Substitutions in a nanobody against a Dyella Hpt domain-containing protein

The target is an Hpt domain-containing protein from Dyella: MRPVPAHRSSLIHSAEAREIFISGCEADLKVIRRAQRSRDKDSLFRRLHALRGALIVFGETETAVLCEHAEEDLRRHSVSTCAATLRHFEEAIRAVIEIYKRCHGCDGARRRDQQTGRDRL

The starting nanobody, numbered sequentially rather than by an antibody scheme: QVQLQESGGGLVQAGGSLRLSCAASGNIFYIFFMGWYRQAPGKERELVAGIFDNGRTIYADSVKGRFTISRDNAKNTVYLQMNSLKPEDTAVYYCAVLVTLPEDPYSFYQYWGQGTQVTVSS

Modelled complex:
């Protein structure tokens, strides 16, 4: 089995894809904030996990790493103990959302990377 | 391990149609996303179309209305119906999946097919 390297995000150039990313992330953040207030750990974890998958698909690898750290933190600690980690992730993803909202010609989105073997993201 | 079986590429005249298939098999816990990417000579690889676990689809603007992605969950297979093909669609098309594995269900793993050539003549 011979995997090929991870792909650069070209989706930022698609108006439809940007809208799907923005609306999806904003909806997820609302659920995350509600789950955080109610200390619903399971809902919070499930939403973060799905959001990390979407971030990977869109090539937002740095933000996906922060999401992964929040998921790891939640596996070990209470929701209230994870507040700083969650806030850090929320700040990062809001910054990405703003980039997508303002992008009409983000042609300079950078590549990436190329890895051999299976990529663990 | 995870294997991707791609088929359906080839040479076609402008205005024609092709249908690509990609079947994922192996020790998979969960498939989050299946998609098609393409790379033309001298260009970066780009997502053409994809479908998420919840059935939501995404398309590159350049193919919207001409290409349709669909998924057969029972077969873990994704299809790309490409209609009204243009010379600009000429590229190597790659199937890709984003999955989790039973031995590491907290991590996402991305797998790629070997690529299939699509050539659209004018």
């Amino acid at each position: 089995m011979r995997p090929v390297p991870a792909h650069r995000s070209s989706l930022i150039h698609s108006a439809e894809a940007r809208e799907i990313f923005i609306s999806g992330c904003e909806a997820d953040l609302k659920v995350i904030r509600r789950a955080q207030r109610s200390r619903d750990k399971d809902s919070l974890f499930r939403r973060l996990h799905a959001l990390r998958g979407a971030l990977i698909v869109f090539g937002e690898t740095e933000t996906a790493v922060l999401c992964e750290h929040a998921e790891e933190d939640l596996r070990r600690h209470s929701v209230s103990t994870c507040a700083a980690t969650l806030r850090h992730f929320e700040e990062a993803i809001r910054a990405v959302i703003e980039i997508y909202k303002r992008c009409h010609g983000c042609d300079g989105a950078r590549r990436r990377d190329q890895q051999t073997g299976r990529d663990r993201l | 391990q995870v294997q991707l079986q791609e088929s359906g590429g080839g040479l076609v005249q402008a205005g024609g149609s092709l249908r690509l298939s990609c079947a994922a098999s192996g020790n998979i816990f969960y498939i989050f996303f299946m998609g098609w990417y393409r790379q033309a000579p001298g260009k970066e690889r780009e997502l053409v179309a994809g479908i998420f676990d919840n059935g939501r689809t995404i398309y590159a603007d350049s193919v919207k209305g001409r290409f349709t992605i669909s998924r057969d969950n029972a077969k873990n297979t994704v299809y790309l119906q490409m209609n009204s093909l243009k010379p600009e669609d000429t590229a190597v098309y790659y199937c890709a999946v984003l999955v989790t594995l039973p031995e590491d269900p907290y991590s996402f793993y991305q797998y790629w097919g070997q690529g299939t050539q699509v050539t659209v003549s004018s």

All structures and binding outcomes here are computed predictions, and none has been checked by experiment.

What happens with Q110R? The binder's Q110, in CDR3, only grazes A6 and H7 of the target.

Result: The mutant is more likely to bind, by the model, and becomes the template. The arginine brushes target I56, the nanobody settles differently, and its I58 loses contact with target L11. So light a touch does not explain the gain.

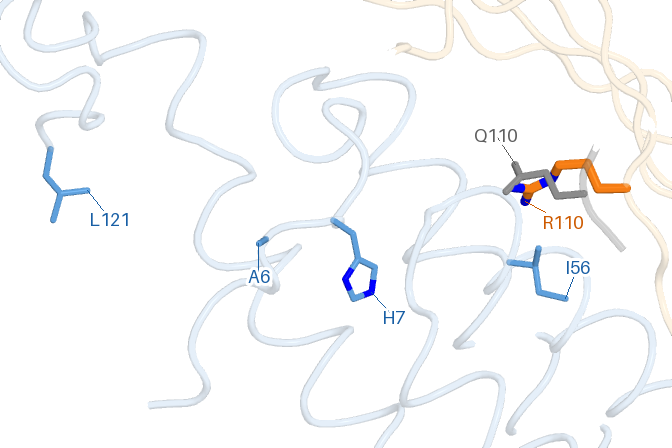
Q110R with target A6, H7, I56 and L121; in close-ups the old side chain is gray, the new one orange and the target's residues blue. These views use one predicted model apiece and draw its polar contacts as dashes; some don't hold up in repeat predictions, and the text doesn't count them.

How does R56Y fare? The binder's R56, in CDR2, makes only faint contact with target I20.

Result: The substitution is predicted to be tolerated, and the template stays. Tyrosine touches I20 just as lightly. The nanobody repositions, and CDR3 gains a salt bridge from D104 and a hydrogen bond from S107 to target R120, plus a backbone hydrogen bond from F108 to target L121. These bring no net benefit.

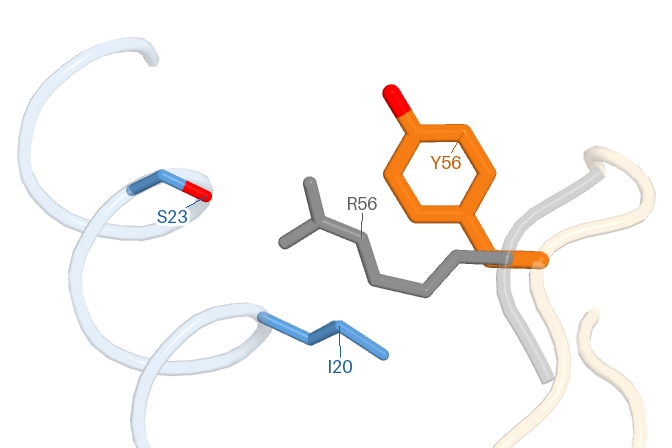
R56Y with target I20 and S23.

What about I58A? This CDR2 isoleucine rests against target I20.

Result: Predicted affinity is far lower. Alanine lies against target A17 instead, and the binder moves, bringing its F32 onto target V57. A lone methyl group probably cannot fill the hydrophobic space beside I20 as isoleucine does.

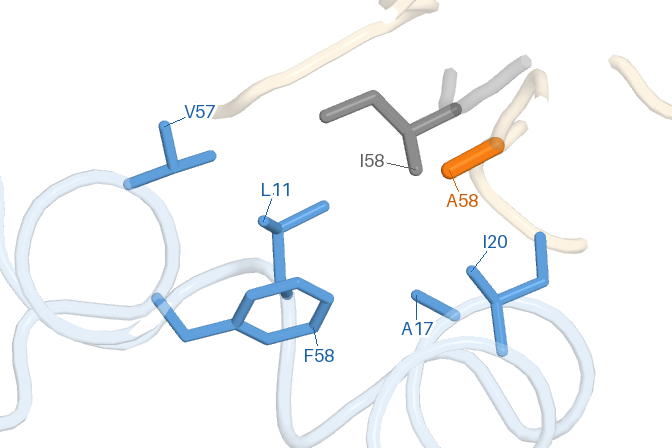
I58A with target L11, A17, I20, V57 and F58.

Next door in CDR2, Y59 lightly touches target S14. What does Y59D do?

Result: The predicted effect is negative. Aspartate skims target S14 and A17, and the binding orientation changes. Such slight contacts leave the cause unclear, though the ring may support the binder's own structure, or a negative charge may be unwelcome near target E16.

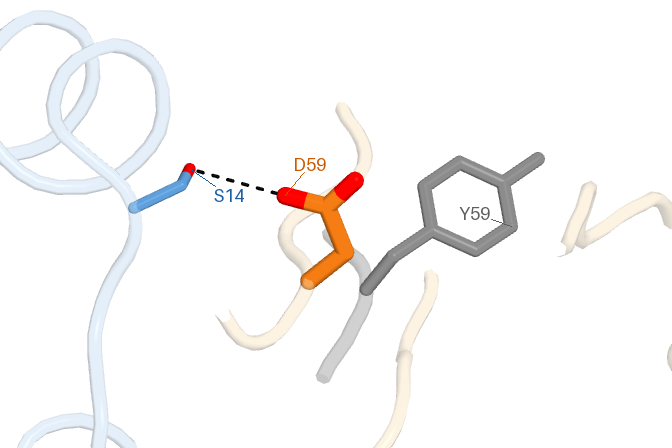
Y59D with target S14.

And the pair R56K+I58V? Both CDR2 residues face target I20, with R56 at its fringe and I58 firmly against it.

Result: This mutant is expected to be a weaker binder. Lysine finds no lasting contact, while valine meets target A17, I20 and F58 in a rearranged complex. Given the alanine result, shortening the binder's I58 is a plausible cause, but the lysine's share cannot be separated.

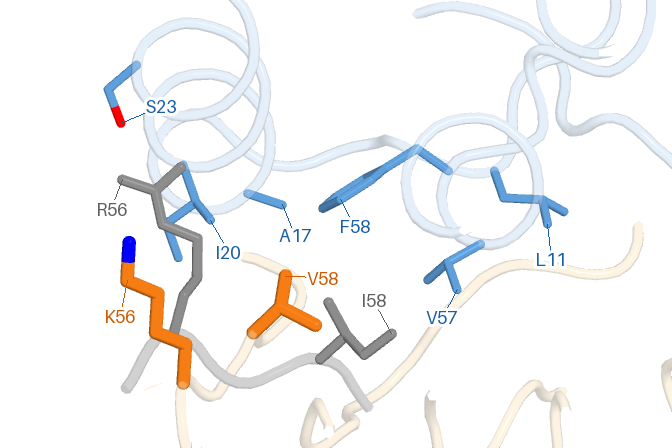
R56K+I58V with target L11, A17, I20, S23, V57 and F58.

What follows from S107G? This CDR3 serine makes a glancing contact with target R52.

Result: The substitution is predicted to be advantageous and joins Q110R in the template. Glycine lies just within reach of target R120, and as the nanobody resettles, its I58 regains target L11. Glycine allows backbone angles that other residues disfavor, so it may help the loop seat itself.

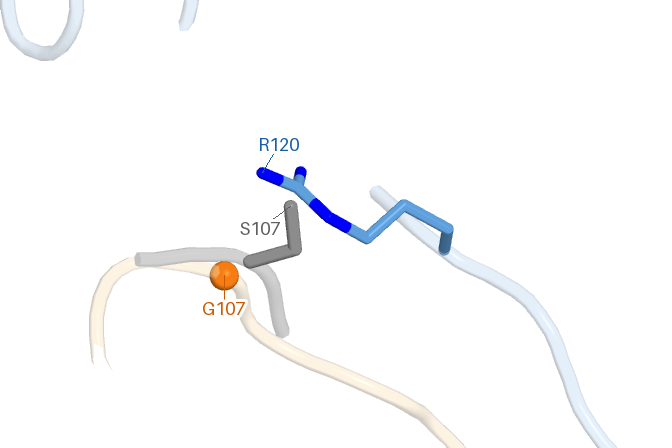
S107G with target R120, the old binder laid onto the new pose.

How does F32M+Y111W compare? The binder's F32, in CDR1, covers A50, G53 and A54 on a target helix, and its Y111, in CDR3, leans on target G117 and R118.

Result: The mutant is less likely to bind, by the model. Methionine keeps A50 and G53 but loses A54, and tryptophan has no stable partner. Small residues leave a flat patch on a helix, which may suit a ring better than a flexible chain, though either substitution could be responsible.

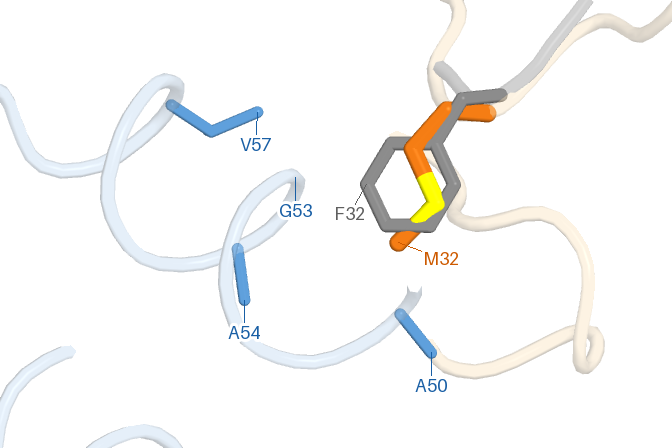
F32M with target A50, G53, A54 and V57.

What does T57A do? The binder's T57, in CDR2, has only marginal contact with target I20.

Result: Predicted affinity is about the same, and the template is kept. Alanine is equally marginal at I20, suggesting that the threonine side chain contributes little to the interface.

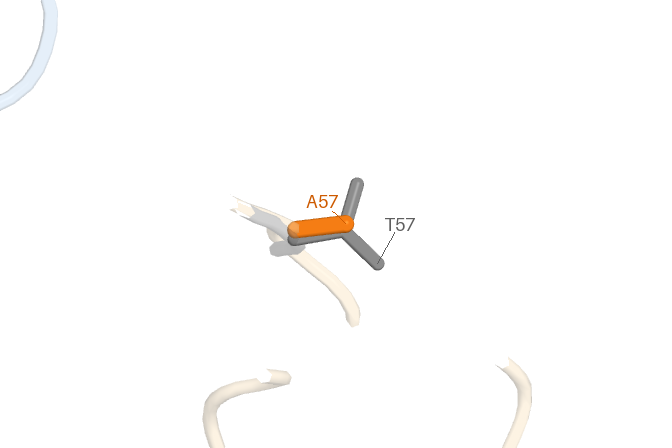
T57A, with no target residue close enough to be drawn.

And Y111T alone? In the template, this CDR3 tyrosine still lies against target G117 and R118.

Result: The predicted effect is neutral, so the tyrosine stays. Threonine makes no persistent contact with the target, so the ring's packing appears dispensable. That points toward F32M as the costly half of the earlier pair, although tryptophan could bring problems of its own.

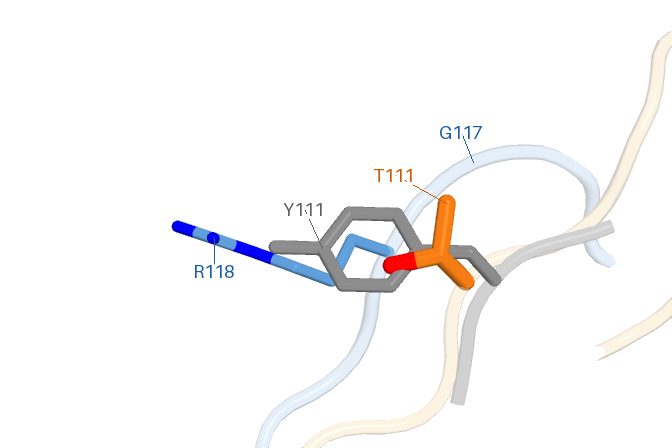
Y111T with target G117 and R118.

What comes of Y30S+R56I? The binder's Y30, in CDR1, has no consistent target contact, while its R56 in the current template presses against target I20.

Result: This mutant is expected to be a stronger binder, and both substitutions enter the template. Serine also stays clear of the target, and isoleucine only brushes I20. An uncharged side chain might suit that hydrophobic neighborhood, but tyrosine there brought no gain. The contacts do not explain the improvement, and neither substitution can be credited alone.

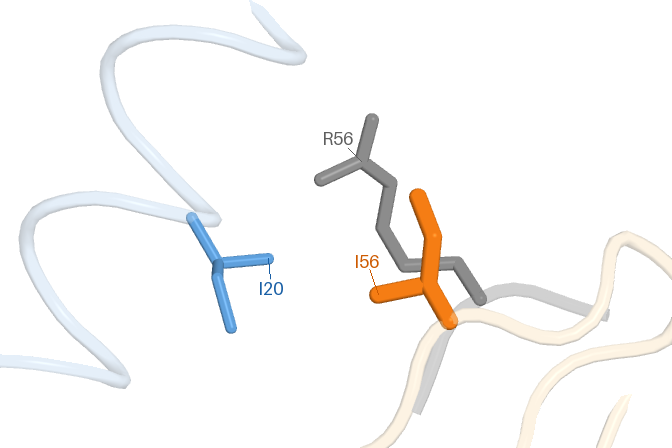
R56I with target I20.

What happens with F33V? The binder's F33, in CDR1, sits against target V57.

Result: The substitution is predicted to be severely damaging. Valine still reaches V57, but the binder's F52 loses contact with target A54. The large ring probably fills out a hydrophobic cluster and helps position F52, which a short branched side chain cannot do.

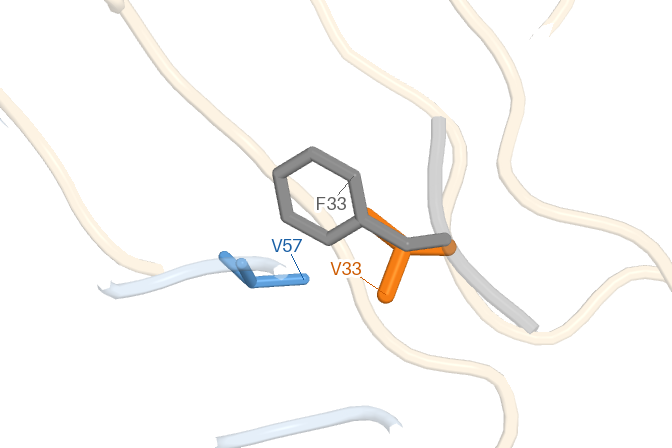
F33V with target V57.

How about Y109W? This CDR3 tyrosine lies along target R118 and R120 and hydrogen bonds to R120.

Result: The mutant is about as likely to bind, by the model, and is not carried forward. Tryptophan keeps only the packing against R120. Elsewhere, the binder's L47 trades target L11 for I12, its I58 trades target I20 for A17, and its F52 leaves target A54, while its D61 gains a backbone hydrogen bond to target H13. An aromatic face against arginine may be sufficient, or the gains and losses may cancel.

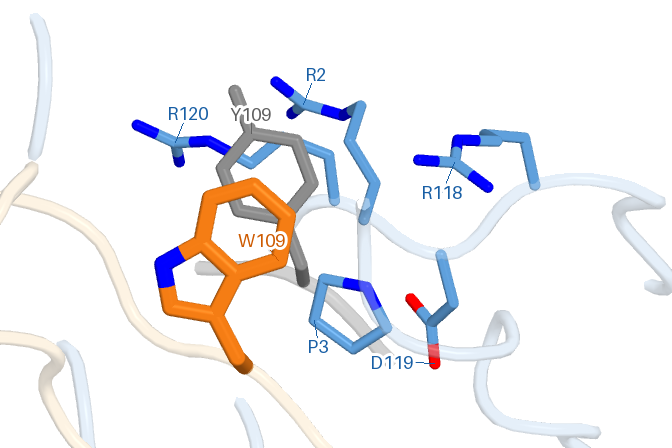
Y109W with target R2, P3, R118, D119 and R120.

What is the effect of I58M+F108D? The binder's I58 now nestles among target L11, I20 and F58. Its F108, in CDR3, covers target H49, R52, G53 and I56 and forms a backbone hydrogen bond with target L121.

Result: The mutant is far less likely to bind, by the model, which cannot place it reliably on the target. There are therefore no trustworthy new contacts to read. Exchanging a well-packed ring for a small charged group is likely costly, even near an arginine, but methionine may also fit poorly.

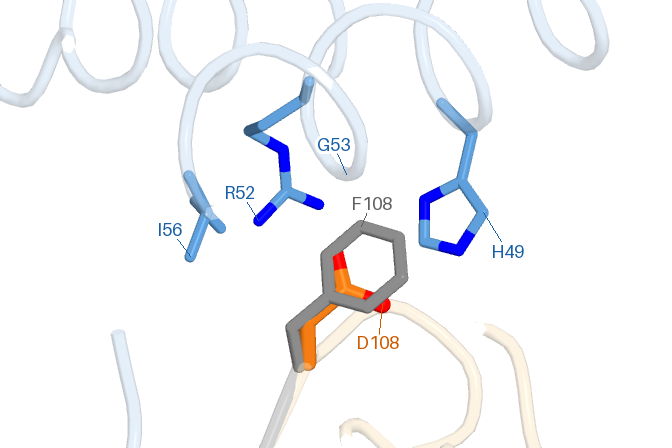
F108D with target H49, R52, G53 and I56, the variant laid onto the earlier design's pose.

What about F33H+Y106F? The binder's F33 contacts target V57. Its Y106, in CDR3, rests on target F45 and R75 and has a hydrogen bond to R52 involving the backbone.

Result: Predicted affinity is lower. Histidine still meets V57, and phenylalanine keeps the tyrosine's contacts while adding a backbone hydrogen bond with target H49. The contacts show no obvious loss. A polar ring in the hydrophobic cluster is a reasonable suspect, given how sensitive position 33 is to valine, but the missing hydroxyl at 106 could also matter.

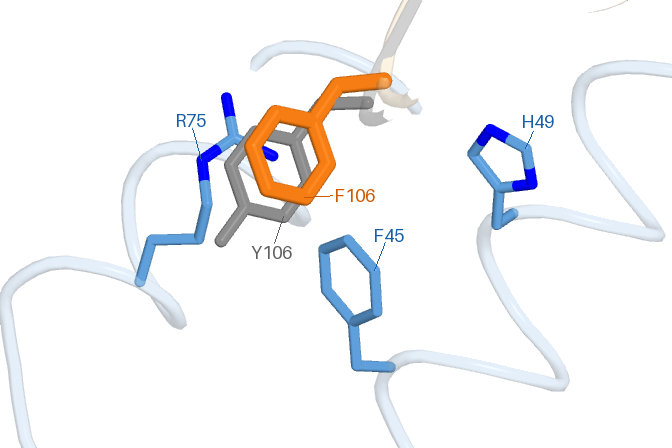
Y106F with target F45, H49 and R75.

How does F32L+Y109M fare? The binder's F32 spans target A50, G53 and A54, and its Y109 lies along target R118 and R120, hydrogen bonding to the latter.

Result: The predicted effect is negative. Neither leucine nor methionine holds a contact with the target. Both positions lose a flat aromatic surface, which probably matters more than simply remaining hydrophobic, though the cost cannot be divided between them.

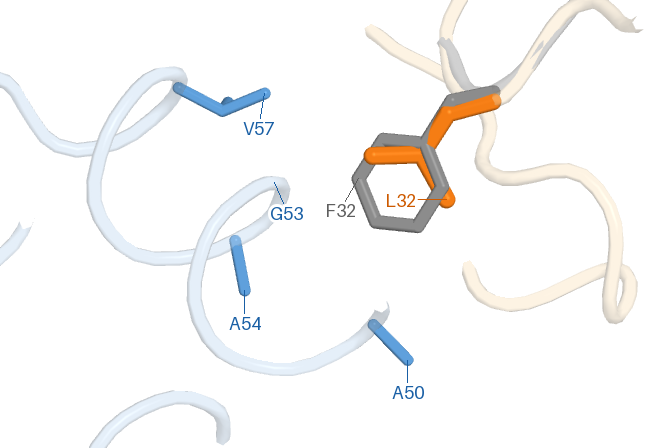
F32L with target A50, G53, A54 and V57.

The best design overall is Y30S+R56I+S107G+Q110R. It has a confidently modelled interface and is expected to be a much stronger binder than the starting nanobody: QVQLQESGGGLVQAGGSLRLSCAASGNIFSIFFMGWYRQAPGKERELVAGIFDNGITIYADSVKGRFTISRDNAKNTVYLQMNSLKPEDTAVYYCAVLVTLPEDPYGFYRYWGQGTQVTVSS

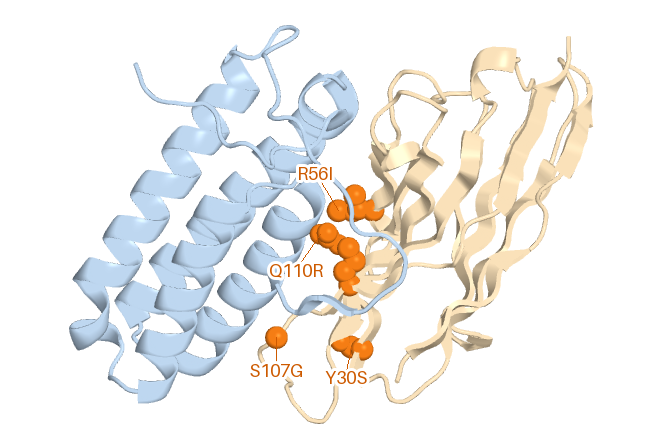
The whole final complex, with the target pale blue, the binder pale orange and the side chains that differ from the start as orange spheres.

What, then, does this target want from a binder? The predictions favor broad hydrophobic coverage of its helix around H49 to V57, supplied by the binder's F32, F33, F52, L98 and F108, with Y106 reaching target F45 and R75. Alongside, they favor isoleucine at binder position 58, filling the space among target L11, I20 and F58. Single substitutions give the firmest evidence for F33 and I58. The case for rings at 32 and 108 rests on paired substitutions, and F52 and L98 are untested.

Polar contacts border this core in the final model. The binder's Y59 and D61 hydrogen bond to target S14, and its K64 and D104 form salt bridges with target E16 and R120, respectively. The backbones of its F108 and R110 pair with target L121 and D119. In CDR3, the predictions favor glycine at 107 and arginine at 110, and accept either tyrosine or tryptophan at 109. Serine at 30 and isoleucine at 56 are favored as a pair, while positions 57 and 111 have some latitude.

The predictions disfavor shrinking the binder's F33 or I58, placing aspartate at 59, and probably trading the central rings for aliphatic or polar side chains. The predicted gains come from altering lightly engaged positions while leaving the hydrophobic core intact.